Fitting an antibody Fv to a bacterial nucleotidyltransferase domain

What is the target, and what is the binder? The target is a nucleotidyltransferase domain-containing protein from a candidate division KSB1 bacterium. The binder is an antibody Fv, made of a VH and a VL chain. Residues are numbered sequentially along each chain, so antibody numbering schemes do not apply.

Target sequence: MIVNTIVKHAKAARIILFGSRARQDAHPRSDYDVAIDDPQLTPALLAKLRAELEALPTLLNIDLVWINHAAPVLRHRILSEGKTLYE
Starting design: VH: EVQLVESGGGLVQPGGSLRLSCAASGFTFSDSSMSWVRQAPGKGLEWVANIERDLGRTYYLDSLKGRFTISRDNAKNSLYLQMNSLRAEDTAVYYCARAGYRDLKDNKPWGQGTLVTVSS VL: DIQMTQSPSSLSASVGDRVTITCRASQGILSVLAWYQQKPGKAPKLLLYAITNLASGVPSRFSGSGSGTDFTLTISSLQPEDFATYYCQQKDIDTYTFGQGTKVEIK

The two are predicted to dock like this:
């Protein structure tokens, strides 16, 4: 669900799972923390992706981070703990 | 032009070891996650292992953990598969491939494979 | 270890026929599905990725669809060069799994 939704609009993106689900210490109801690496992404497309992810038939929150514009500390965390879902 | 060339296959006895290499060219190797996939004669495809691009995180088919080790050397544009405690069921053609889909200008070629035969 | 099931295991069809191959795969919020073509004596070639997206250079007669656990590869008008074995592949977080393959023969 998540990857296909993003790839519909951002085929060249790298998609990375991070946070507790990537570390495998998640509660069953934990958020999905997802990073998108796409230097060609726009703020308008990012907002569209967030809206479509929120509309997915799941009760869990999907938090989408645009890694190319994230603070360096967050970017390093994503790359160090993350698992690549799509590239 | 993208090229992947596997080498290091051959005949080996059960319990033996073998190291496969894959020489990569025509793309930025350090930006690609890499895979080994095998195919036993007359059988389907079976994924063996992946190694991620940046931090070298590795993933294995469960039945191969502890016997096989994937590694990479970005300075040499090379991917490796160390195979230990080989068994007859490891007999296959081993393919090197890029793991991702991002650059679709070229049909993403696999290598032509290297044959590993495990037999007395 | 997740098993994927392709149907049929083999089929024969005439040039111009519509061919459908199905793949039953596990449903995952994070999983990704791809299709590969392999001709005899050759390495596999990517056809489709993320269910519906054609790989570069793949003719538009190939299409993919599906949701849940059921996914399809369709060839809208079979050509002689489409004689091959087709594999679905699912990537989950830590693992990749191939279907057992579907051999397509041209009559």
């Amino acid at each position: 669900m998540i990857v296909n939704t993003i790839v519909k609009h951002a085929k060249a993106a790298r998609i990375i799972l991070f946070g507790s689900r990537a570390r495998q210490d998640a509660h069953p109801r934990s958020d999905y923390d997802v990073a998108i690496d796409d230097p060609q992404l726009t703020p308008a497309l990012l907002a569209k992706l967030r809206a479509e992810l929120e509309a997915l038939p799941t009760l869990l929150n999907i938090d989408l981070v645009w890694i190319n514009h994230a603070a360096p500390v967050l970017r390093h965390r994503i790359l160090s703990e993350g698992k690549t879902l799509y590239e | 032009e993208v090229q992947l060339v596997e080498s290091g296959g051959g005949l080996v006895q059960p319990g033996g070891s073998l190291r496969l290499s894959c020489a990569a060219s025509g793309f930025t190797f350090s930006d690609s996650s890499m895979s080994w996939v095998r195919q036993a004669p007359g059988k389907g495809l079976e994924w063996v292992a992946n190694i991620e691009r940046d931090l070298g995180r590795t993933y294995y088919l469960d039945s191969l953990k502890g016997r096989f080790t994937i590694s990479r050397d970005n300075a040499k544009n090379s991917l490796y598969l160390q195979m230990n405690s080989l068994r007859a069921e490891d007999t296959a053609v081993y393919y090197c491939a890029r793991a991702g889909y991002r650059d679709l200008k070229d049909n993403k070629p696999w290598g032509q494979g290297t044959l590993v035969t495990v037999s007395s | 270890d997740i098993q994927m099931t392709q149907s049929p295991s083999s089929l024969s069809a005439s040039v111009g026929d519509r061919v459908t191959i199905t793949c039953r795969a596990s449903q995952g919020i994070l999983s990704v599905l791809a299709w590969y073509q392999q001709k005899p004596g050759k390495a596999p070639k990517l056809l489709l990725y993320a269910i519906t997206n054609l790989a570069s250079g793949v003719p538009s007669r190939f299409s993919g669809s599906g949701s849940g656990t059921d996914f399809t590869l369709t060839i809208s008008s079979l050509q002689p060069e489409d004689f091959a074995t087709y594999y679905c592949q699912q990537k989950d977080i830590d693992t990749y799994t191939f279907g057992q393959g579907t051999k397509v023969e041209i009559k």

How does the starting design sit? It covers the target's N-terminal helix, a neighboring sheet and the C-terminal strand. On VH, D54 forms a salt bridge with target R14, while R53 lies against that same arginine despite the like charge. R57 hydrogen-bonds to the backbone of target S80 and G82, and Y101 and R102 pair backbone to backbone with target E87. On VL, I29 and L30 rest on a greasy patch that includes target I2, L17 and Y32. V32 touches target V3, A50 touches target V7, and D94 forms a salt bridge with target K83.

How are the steps judged? The structures are modelled, and every effect on binding is a computed verdict, drawn from how a structure prediction model scored the interface, not a measurement. Each step applies one or more mutations to the parent, the best design so far.

1. What happens when VH takes R to K at position 53 in CDR-H2, and VL takes G to L at position 28 in CDR-L1 and D to S at position 94 in CDR-L3?
Result: The trio is predicted to be strongly deleterious, and the parent stays. The model finds no reliable placement for the variant, so its new contacts cannot be read. In the parent, VH R53 lies on target R14, VL G28 just reaches target M1, and VL D94 bonds with target Q24 and K83. Serine has no charge to offer K83, which may be part of the loss.

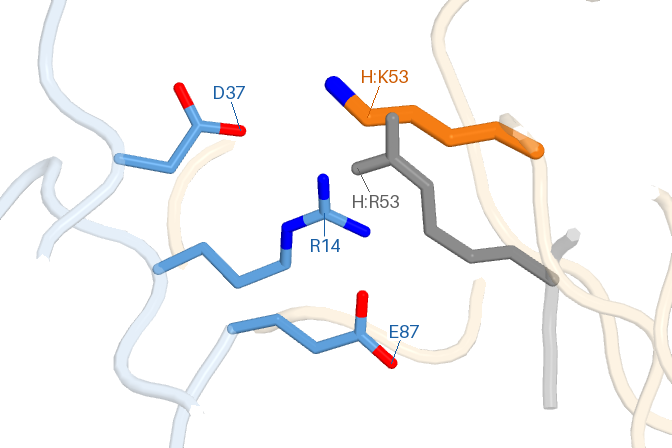
VH R to K at position 53, with target R14, D37 and E87; the old side chain is gray, the new one orange and the target blue. These views use one predicted model apiece and draw its polar contacts as dashes; the text counts only contacts that most of the models share.

2. What do two CDR-H2 mutations on VH, L to R at position 55 and Y to D at position 59, do together with V to I at position 32 in CDR-L1 of VL?
Result: Together they are predicted to be beneficial, and the variant becomes the parent. VH R55 touches target L79 as well as S80, where L55 met only S80. VH D59 forms a salt bridge with target K83, which Y59 only grazed. VL I32 keeps target V3 and adds Y86. The new pairing of opposite charges at K83 probably helps, though the three mutations are not separated.

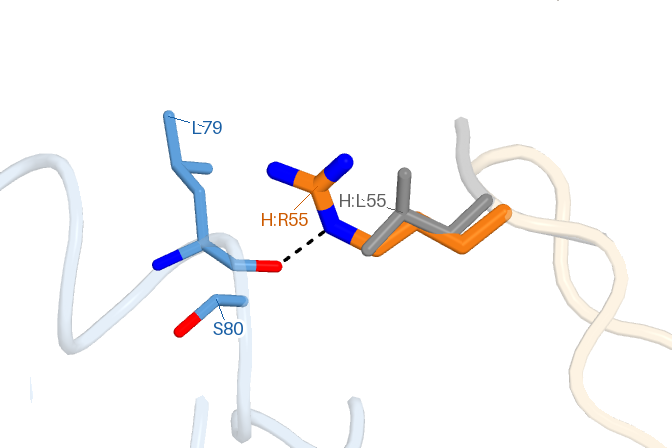
VH L to R at position 55, with target L79 and S80.

3. Can VH accept R to W at position 53 while VL takes I to L at position 29 in CDR-L1 and Y to T at position 49 in the framework?
Result: This set scores far below the parent, which is kept. The binder shifts in the model. VH W53 still lies on target R14, but VL L29 merely grazes M1, and VL T49 loses the contact Y49 had with target Y86. The salt bridges from VH D54 to R14 and from VH D59 to K83 vanish too. Threonine has no aromatic ring to set against Y86, a plausible part of the cost.

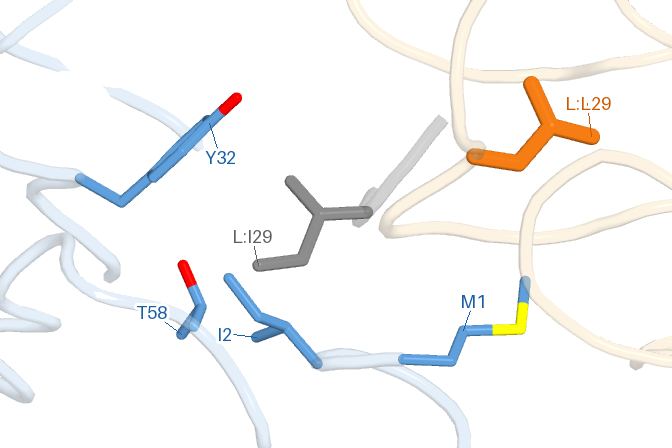
VL I to L at position 29, with target M1, I2, Y32 and T58.

4. How does the design respond to E to Y at position 52 and R to K at position 57, both in CDR-H2 of VH, alongside I to E at position 29 of VL?
Result: Strongly deleterious, by prediction; the parent is unchanged. No dependable pose emerges. What is at stake is clear from the parent: VH E52 bonds with target T84, VH R57 bonds with the backbone of G82, and VL I29 nestles among target M1, I2, Y32 and T58. Glutamate would put a charge in that largely greasy spot, a likely penalty.

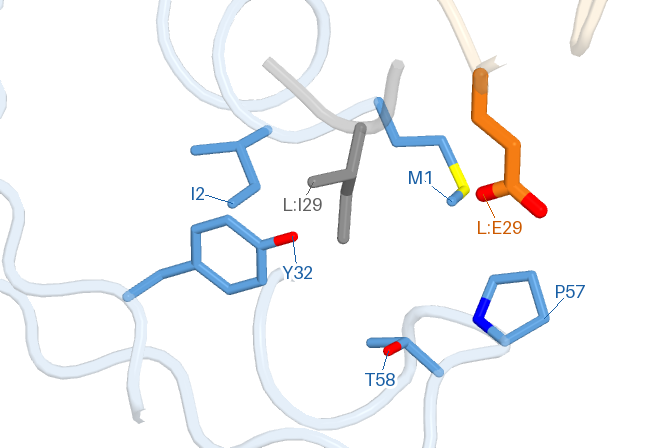
VL I to E at position 29, laid onto the parent's pose, with target M1, I2, Y32, P57 and T58.

5. What follows from D to G at position 59 of VH, combined with L to Q at position 30 in CDR-L1 and N to R at position 53 in CDR-L2 of VL?
Result: The combination scores far below the parent, so nothing is carried forward. The variant's pose is too uncertain to interpret. The parent has VH D59 paired with target K83, VL L30 against target I2, L17, Y32 and L85, and VL N53 hydrogen-bonded to target K11. Polar glutamine is probably a poor match for the greasy surroundings of position 30.

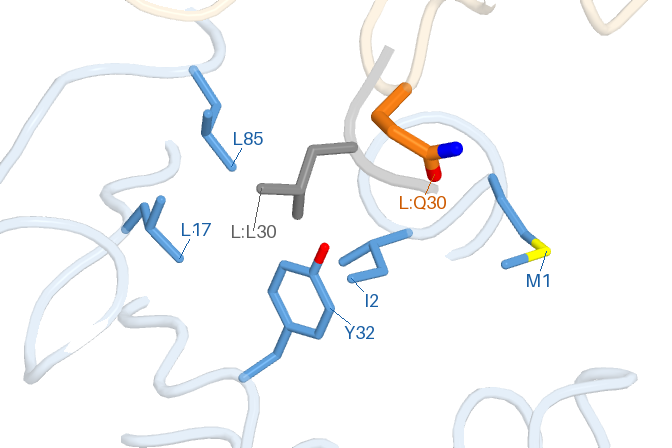
VL L to Q at position 30, with target M1, I2, L17, Y32 and L85.

6. Does the interface tolerate R to K at position 57 and G to R at position 100 (CDR-H3) on VH, with I to H at position 32 on VL?
Result: These mutations are predicted to be strongly deleterious as a group, and the parent remains. Again the model cannot settle on a pose. In the parent, VH R57 bonds with the backbone of target G82, VH G100 only skims E87, and VL I32 packs against target V3 and Y86. Histidine is more polar than isoleucine, which may suit V3 badly.

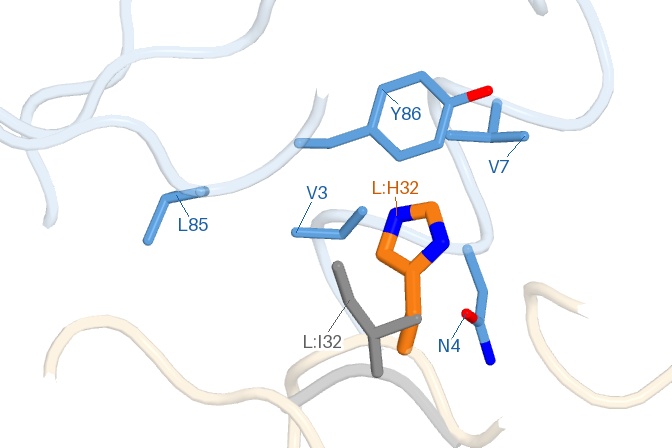
VL I to H at position 32, laid onto the parent's pose, with target V3, N4, V7, L85 and Y86.

7. What does I to L at position 29 of VL do by itself?
Result: It is predicted to be neutral, and the parent is retained. Leucine keeps the backbone pairing with target M1 and I2 and the packing on M1, I2, Y32 and T58. The two side chains are similar in size and greasiness, which fits the lack of change.

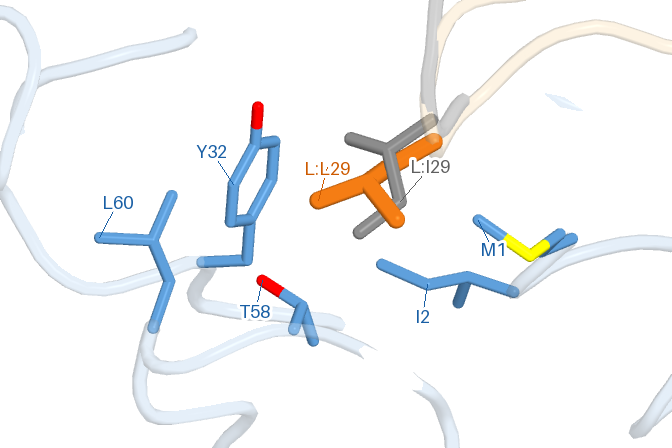
VL I to L at position 29, with target M1, I2, Y32, T58 and L60.

8. Is the same exchange, I to L, equivalent at position 32 of VL?
Result: Here the mutation is predicted to be deleterious, and the parent holds. VL L32 still touches target V3 and Y86, and VH E52 even gains a salt bridge with target R14. However, VL K91 loses its hydrogen bond to the backbone of T84. That loss may matter, but the contacts do not fully explain the drop.

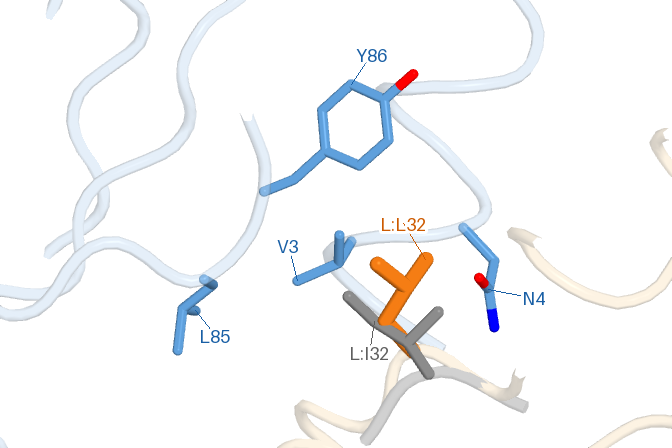
VL I to L at position 32, with target V3, N4, L85 and Y86.

9. And at position 51 of VL, in CDR-L2, what does I to L do?
Result: The variant scores below the parent, which stays in place. VL I51 packs on target N4, but L51 only brushes it. VL K91 again loses its bond to T84, and VL I29 loses its packing on M1. The altered side-chain shape probably fits N4 less well.

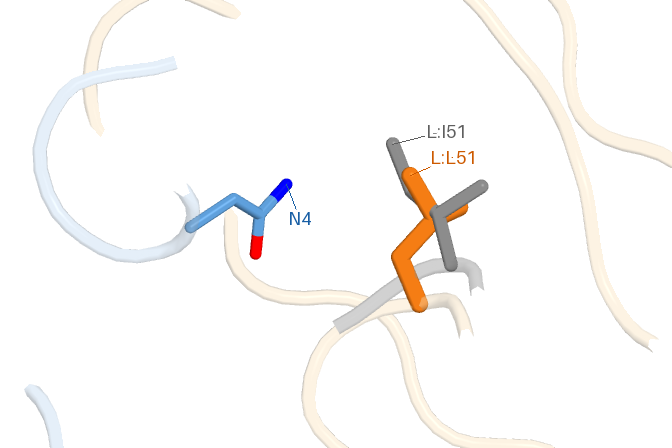
VL I to L at position 51, with target N4.

10. What comes of R to I at position 55 on VH, with L to I at position 30 and D to Y at position 94 on VL?
Result: As a set they are predicted to be deleterious, and the parent is not replaced. VH I55 keeps target S80 but drops L79; VL I30 keeps I2, Y32 and L85 but drops L17. VL Y94 exchanges a hydrogen bond to target Q24 for packing on it, and bonds with the backbone of R21 and A22. The shorter reach of isoleucine at VH 55 may contribute, though no single mutation can be blamed.

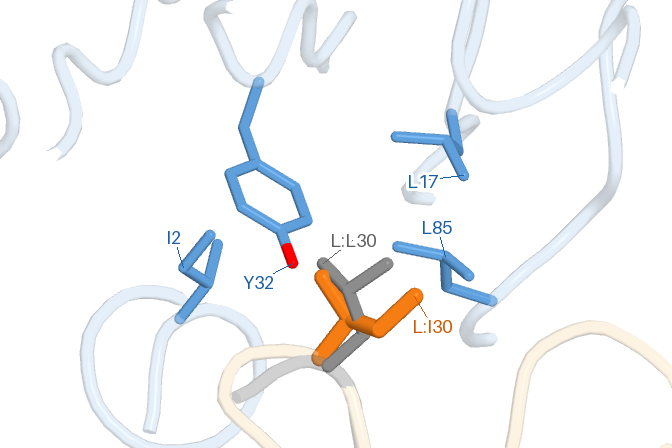
VL L to I at position 30, with target I2, L17, Y32 and L85.

11. How do three VH mutations fare: E to T at position 52, Y to F at position 101 and R to M at position 102, the last two in CDR-H3?
Result: Far below the parent, which therefore survives. The model gives no trustworthy pose. The parent's VH E52 bonds with target T84, Y101 packs on Y86, and R102 bonds with the backbone of A12 while touching Y86 and E87. Methionine cannot supply R102's side-chain hydrogen bond, a likely share of the loss.

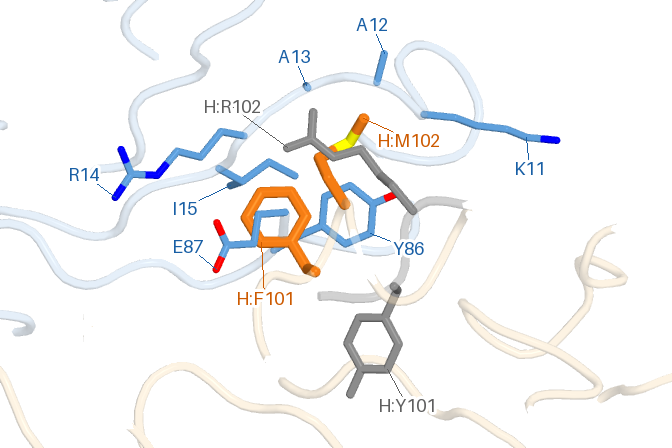
VH R to M at position 102 and Y to F at position 101, laid onto the parent's pose, with target K11, A12, A13, R14, I15, Y86 and E87.

12. What is the effect of K to V at position 91 of VL, in CDR-L3?
Result: It is predicted to be deleterious, leaving the parent as it was. K91 hydrogen-bonds to the backbone of target T84, whereas V91 holds no steady contact. VH E52 gains a salt bridge with R14 and packing on T84, without rescuing the score. Valine's side chain cannot hydrogen-bond, which probably accounts for much of the effect.

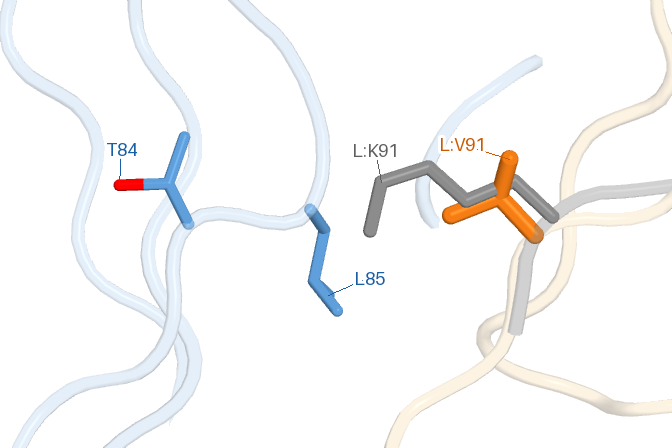
VL K to V at position 91, with target T84 and L85.

13. What if VL position 51 goes from I to D?
Result: The mutation is predicted to be beneficial, and the variant becomes the parent. VL D51 still packs on target N4 and now hydrogen-bonds to it. VH E52 gains a salt bridge with R14, while VH R55 loses S80, and VH R102 and VL I32 both lose Y86. A polar partner for polar N4 is the likely advantage.

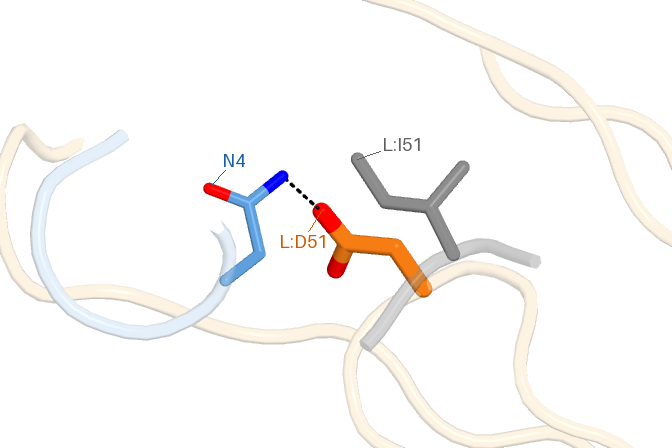
VL I to D at position 51, with target N4.

14. What does R to D at position 53 of VH do alone?
Result: It scores below the parent, so the parent is kept. R53 lies on target R14 and forms a salt bridge with E87; D53 instead sits near E87 with the same charge. The pose shifts, and VH E52 loses its salt bridge with R14. Swapping attraction for repulsion at E87 is a plausible reason.

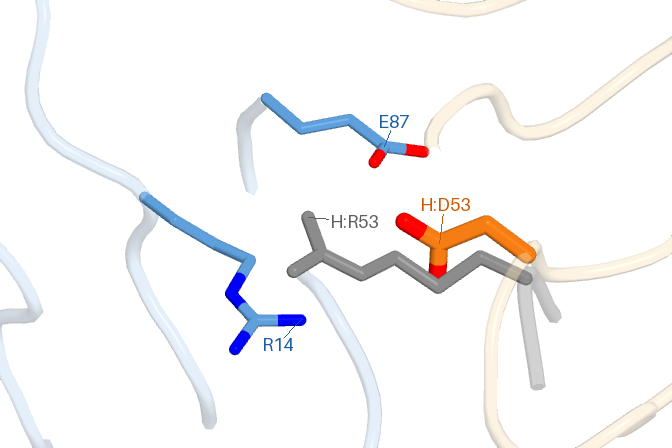
VH R to D at position 53, with target R14 and E87.

15. What about S to V at position 31 of VL, in CDR-L1?
Result: This one is predicted to be deleterious, and the parent stands. Both S31 and V31 do little more than graze target M1. Nearby, VL L30 loses L85 while VL Y96 gains packing on K83. These small changes do not clearly explain the result.

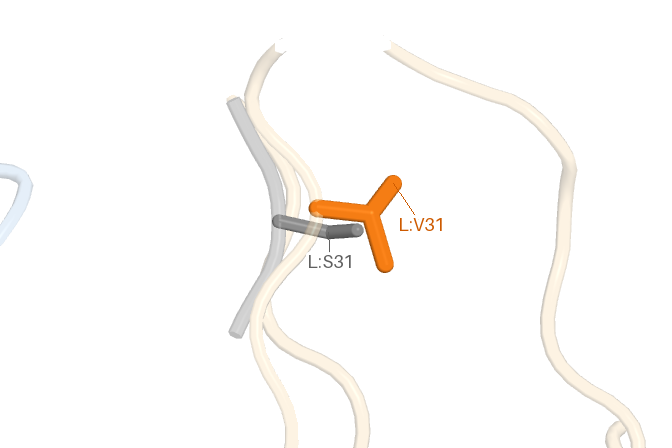
VL S to V at position 31, with no target residue close enough to be drawn.

16. What happens when R to D at position 53 and D to W at position 54 on VH are joined by I to L at position 29 on VL?
Result: The combination is predicted to be beneficial and becomes the parent. VH D53 now forms a salt bridge with target R14, though it remains near E87. VH W54 packs on R14, I16 and L79, where D54 had no steady contact. VL L29 keeps all of I29's contacts, but VH E52 loses its salt bridges with R14 and K83. Tryptophan's large surface probably helps, although W54 is not tested alone.

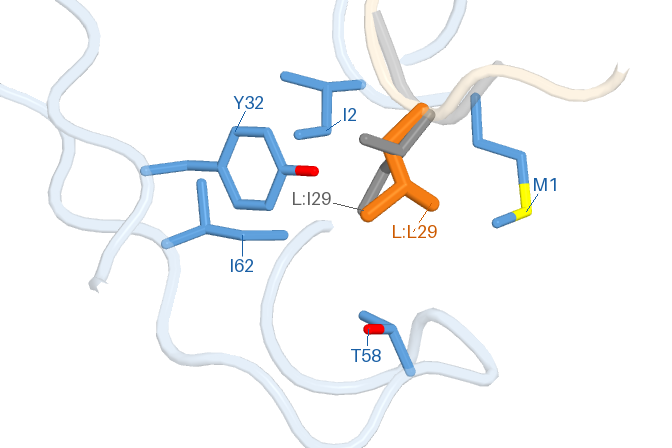
VL I to L at position 29, with target M1, I2, Y32, T58 and I62.

17. Can R to M at position 102 of VH be combined with L to Y at position 29 and Y to E at position 49 of VL?
Result: Predicted to be strongly deleterious, the group leaves the parent untouched. The variant's pose is unresolved. In the parent, VH R102 packs on target A12, A13, R14 and E87, VL L29 fills the patch around I2 and Y32, and VL Y49 lies on Y86. Glutamate would replace that last aromatic contact with a charge, a probable handicap.

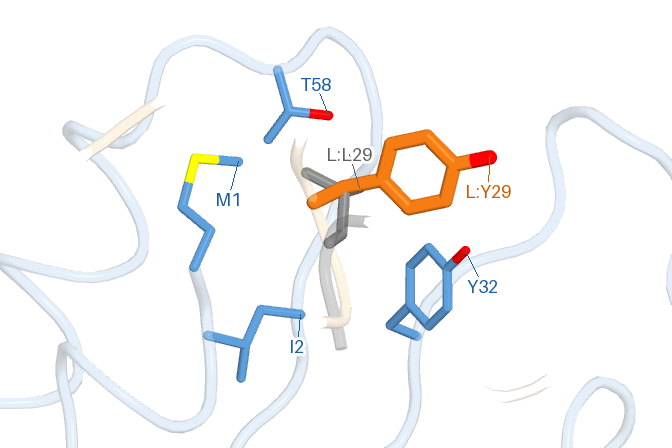
VL L to Y at position 29, with target M1, I2, Y32 and T58.

18. What do E to Y at position 52 and R to G at position 55 on VH do, with L to I at position 29 on VL?
Result: The set scores far below the parent, which is kept. VH Y52 packs on target T84 where E52 hydrogen-bonds to it. VH G55 has no steady contact, whereas R55 bonds with the backbone of L79 and G82. VL I29 matches L29 contact for contact. Glycine has no side chain to replace R55's bonds, a likely part of the loss.

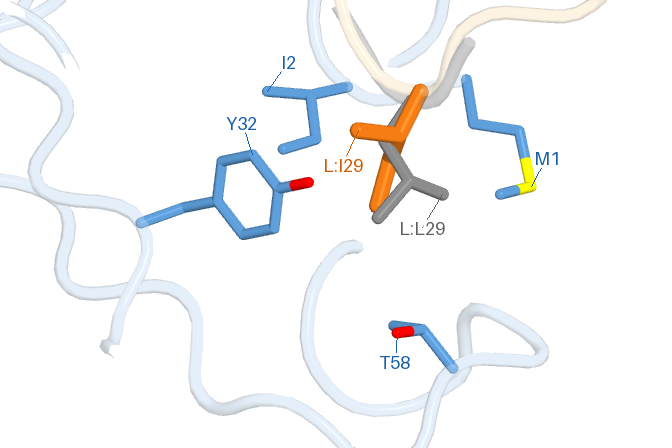
VL L to I at position 29, with target M1, I2, Y32 and T58.

Which design is best overall? It is the variant from step 16, predicted to be far better than the starting design, with a confidently modelled interface. It carries R55, D59, D53 and W54 on VH, and I32, D51 and L29 on VL.

Final design: VH: EVQLVESGGGLVQPGGSLRLSCAASGFTFSDSSMSWVRQAPGKGLEWVANIEDWRGRTDYLDSLKGRFTISRDNAKNSLYLQMNSLRAEDTAVYYCARAGYRDLKDNKPWGQGTLVTVSS VL: DIQMTQSPSSLSASVGDRVTITCRASQGLLSILAWYQQKPGKAPKLLLYADTNLASGVPSRFSGSGSGTDFTLTISSLQPEDFATYYCQQKDIDTYTFGQGTKVEIK

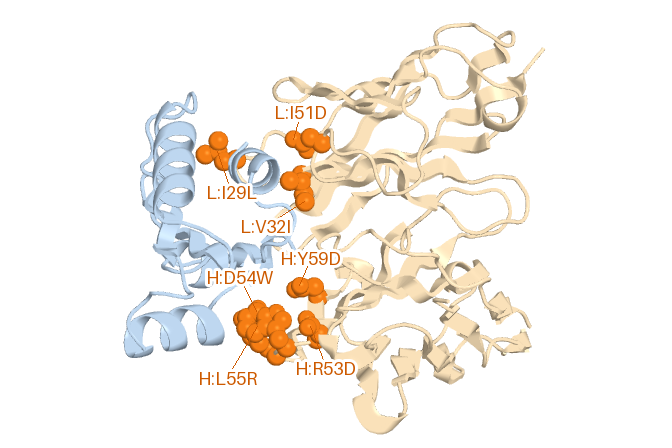
The whole final complex, with the target pale blue, the binder pale orange and the side chains that differ from the start shown as orange spheres.

What does this target want from a binder? Around target I2, L17 and Y32, the predictions favor greasy side chains. At VL 29, I and L are interchangeable when tested alone; at VL 30, L is retained, while Q and I appear only in losing groups. VL 32 favors I over L, so shape seems to matter there too.

Where the target is polar or charged, the predictions favor a matching partner. D at VL 51 suits N4, and K at VL 91 suits the backbone of T84; both rest on single mutations. D at VH 59 and VL 94 can face K83, but the evidence there comes from groups. The same caution applies to keeping E at VH 52, R at VH 55, 57 and 102, and the aromatic Y at VL 49 and VH 101.

Near R14 and E87, context decides. D at VH 53 is unfavorable alone but works in the group with W at VH 54, where it pairs with R14. The predictions advise against placing charge in the greasy patch, giving up side chains that bond with the target's backbone, or assuming that a residue with few contacts, such as S at VL 31, is free to change.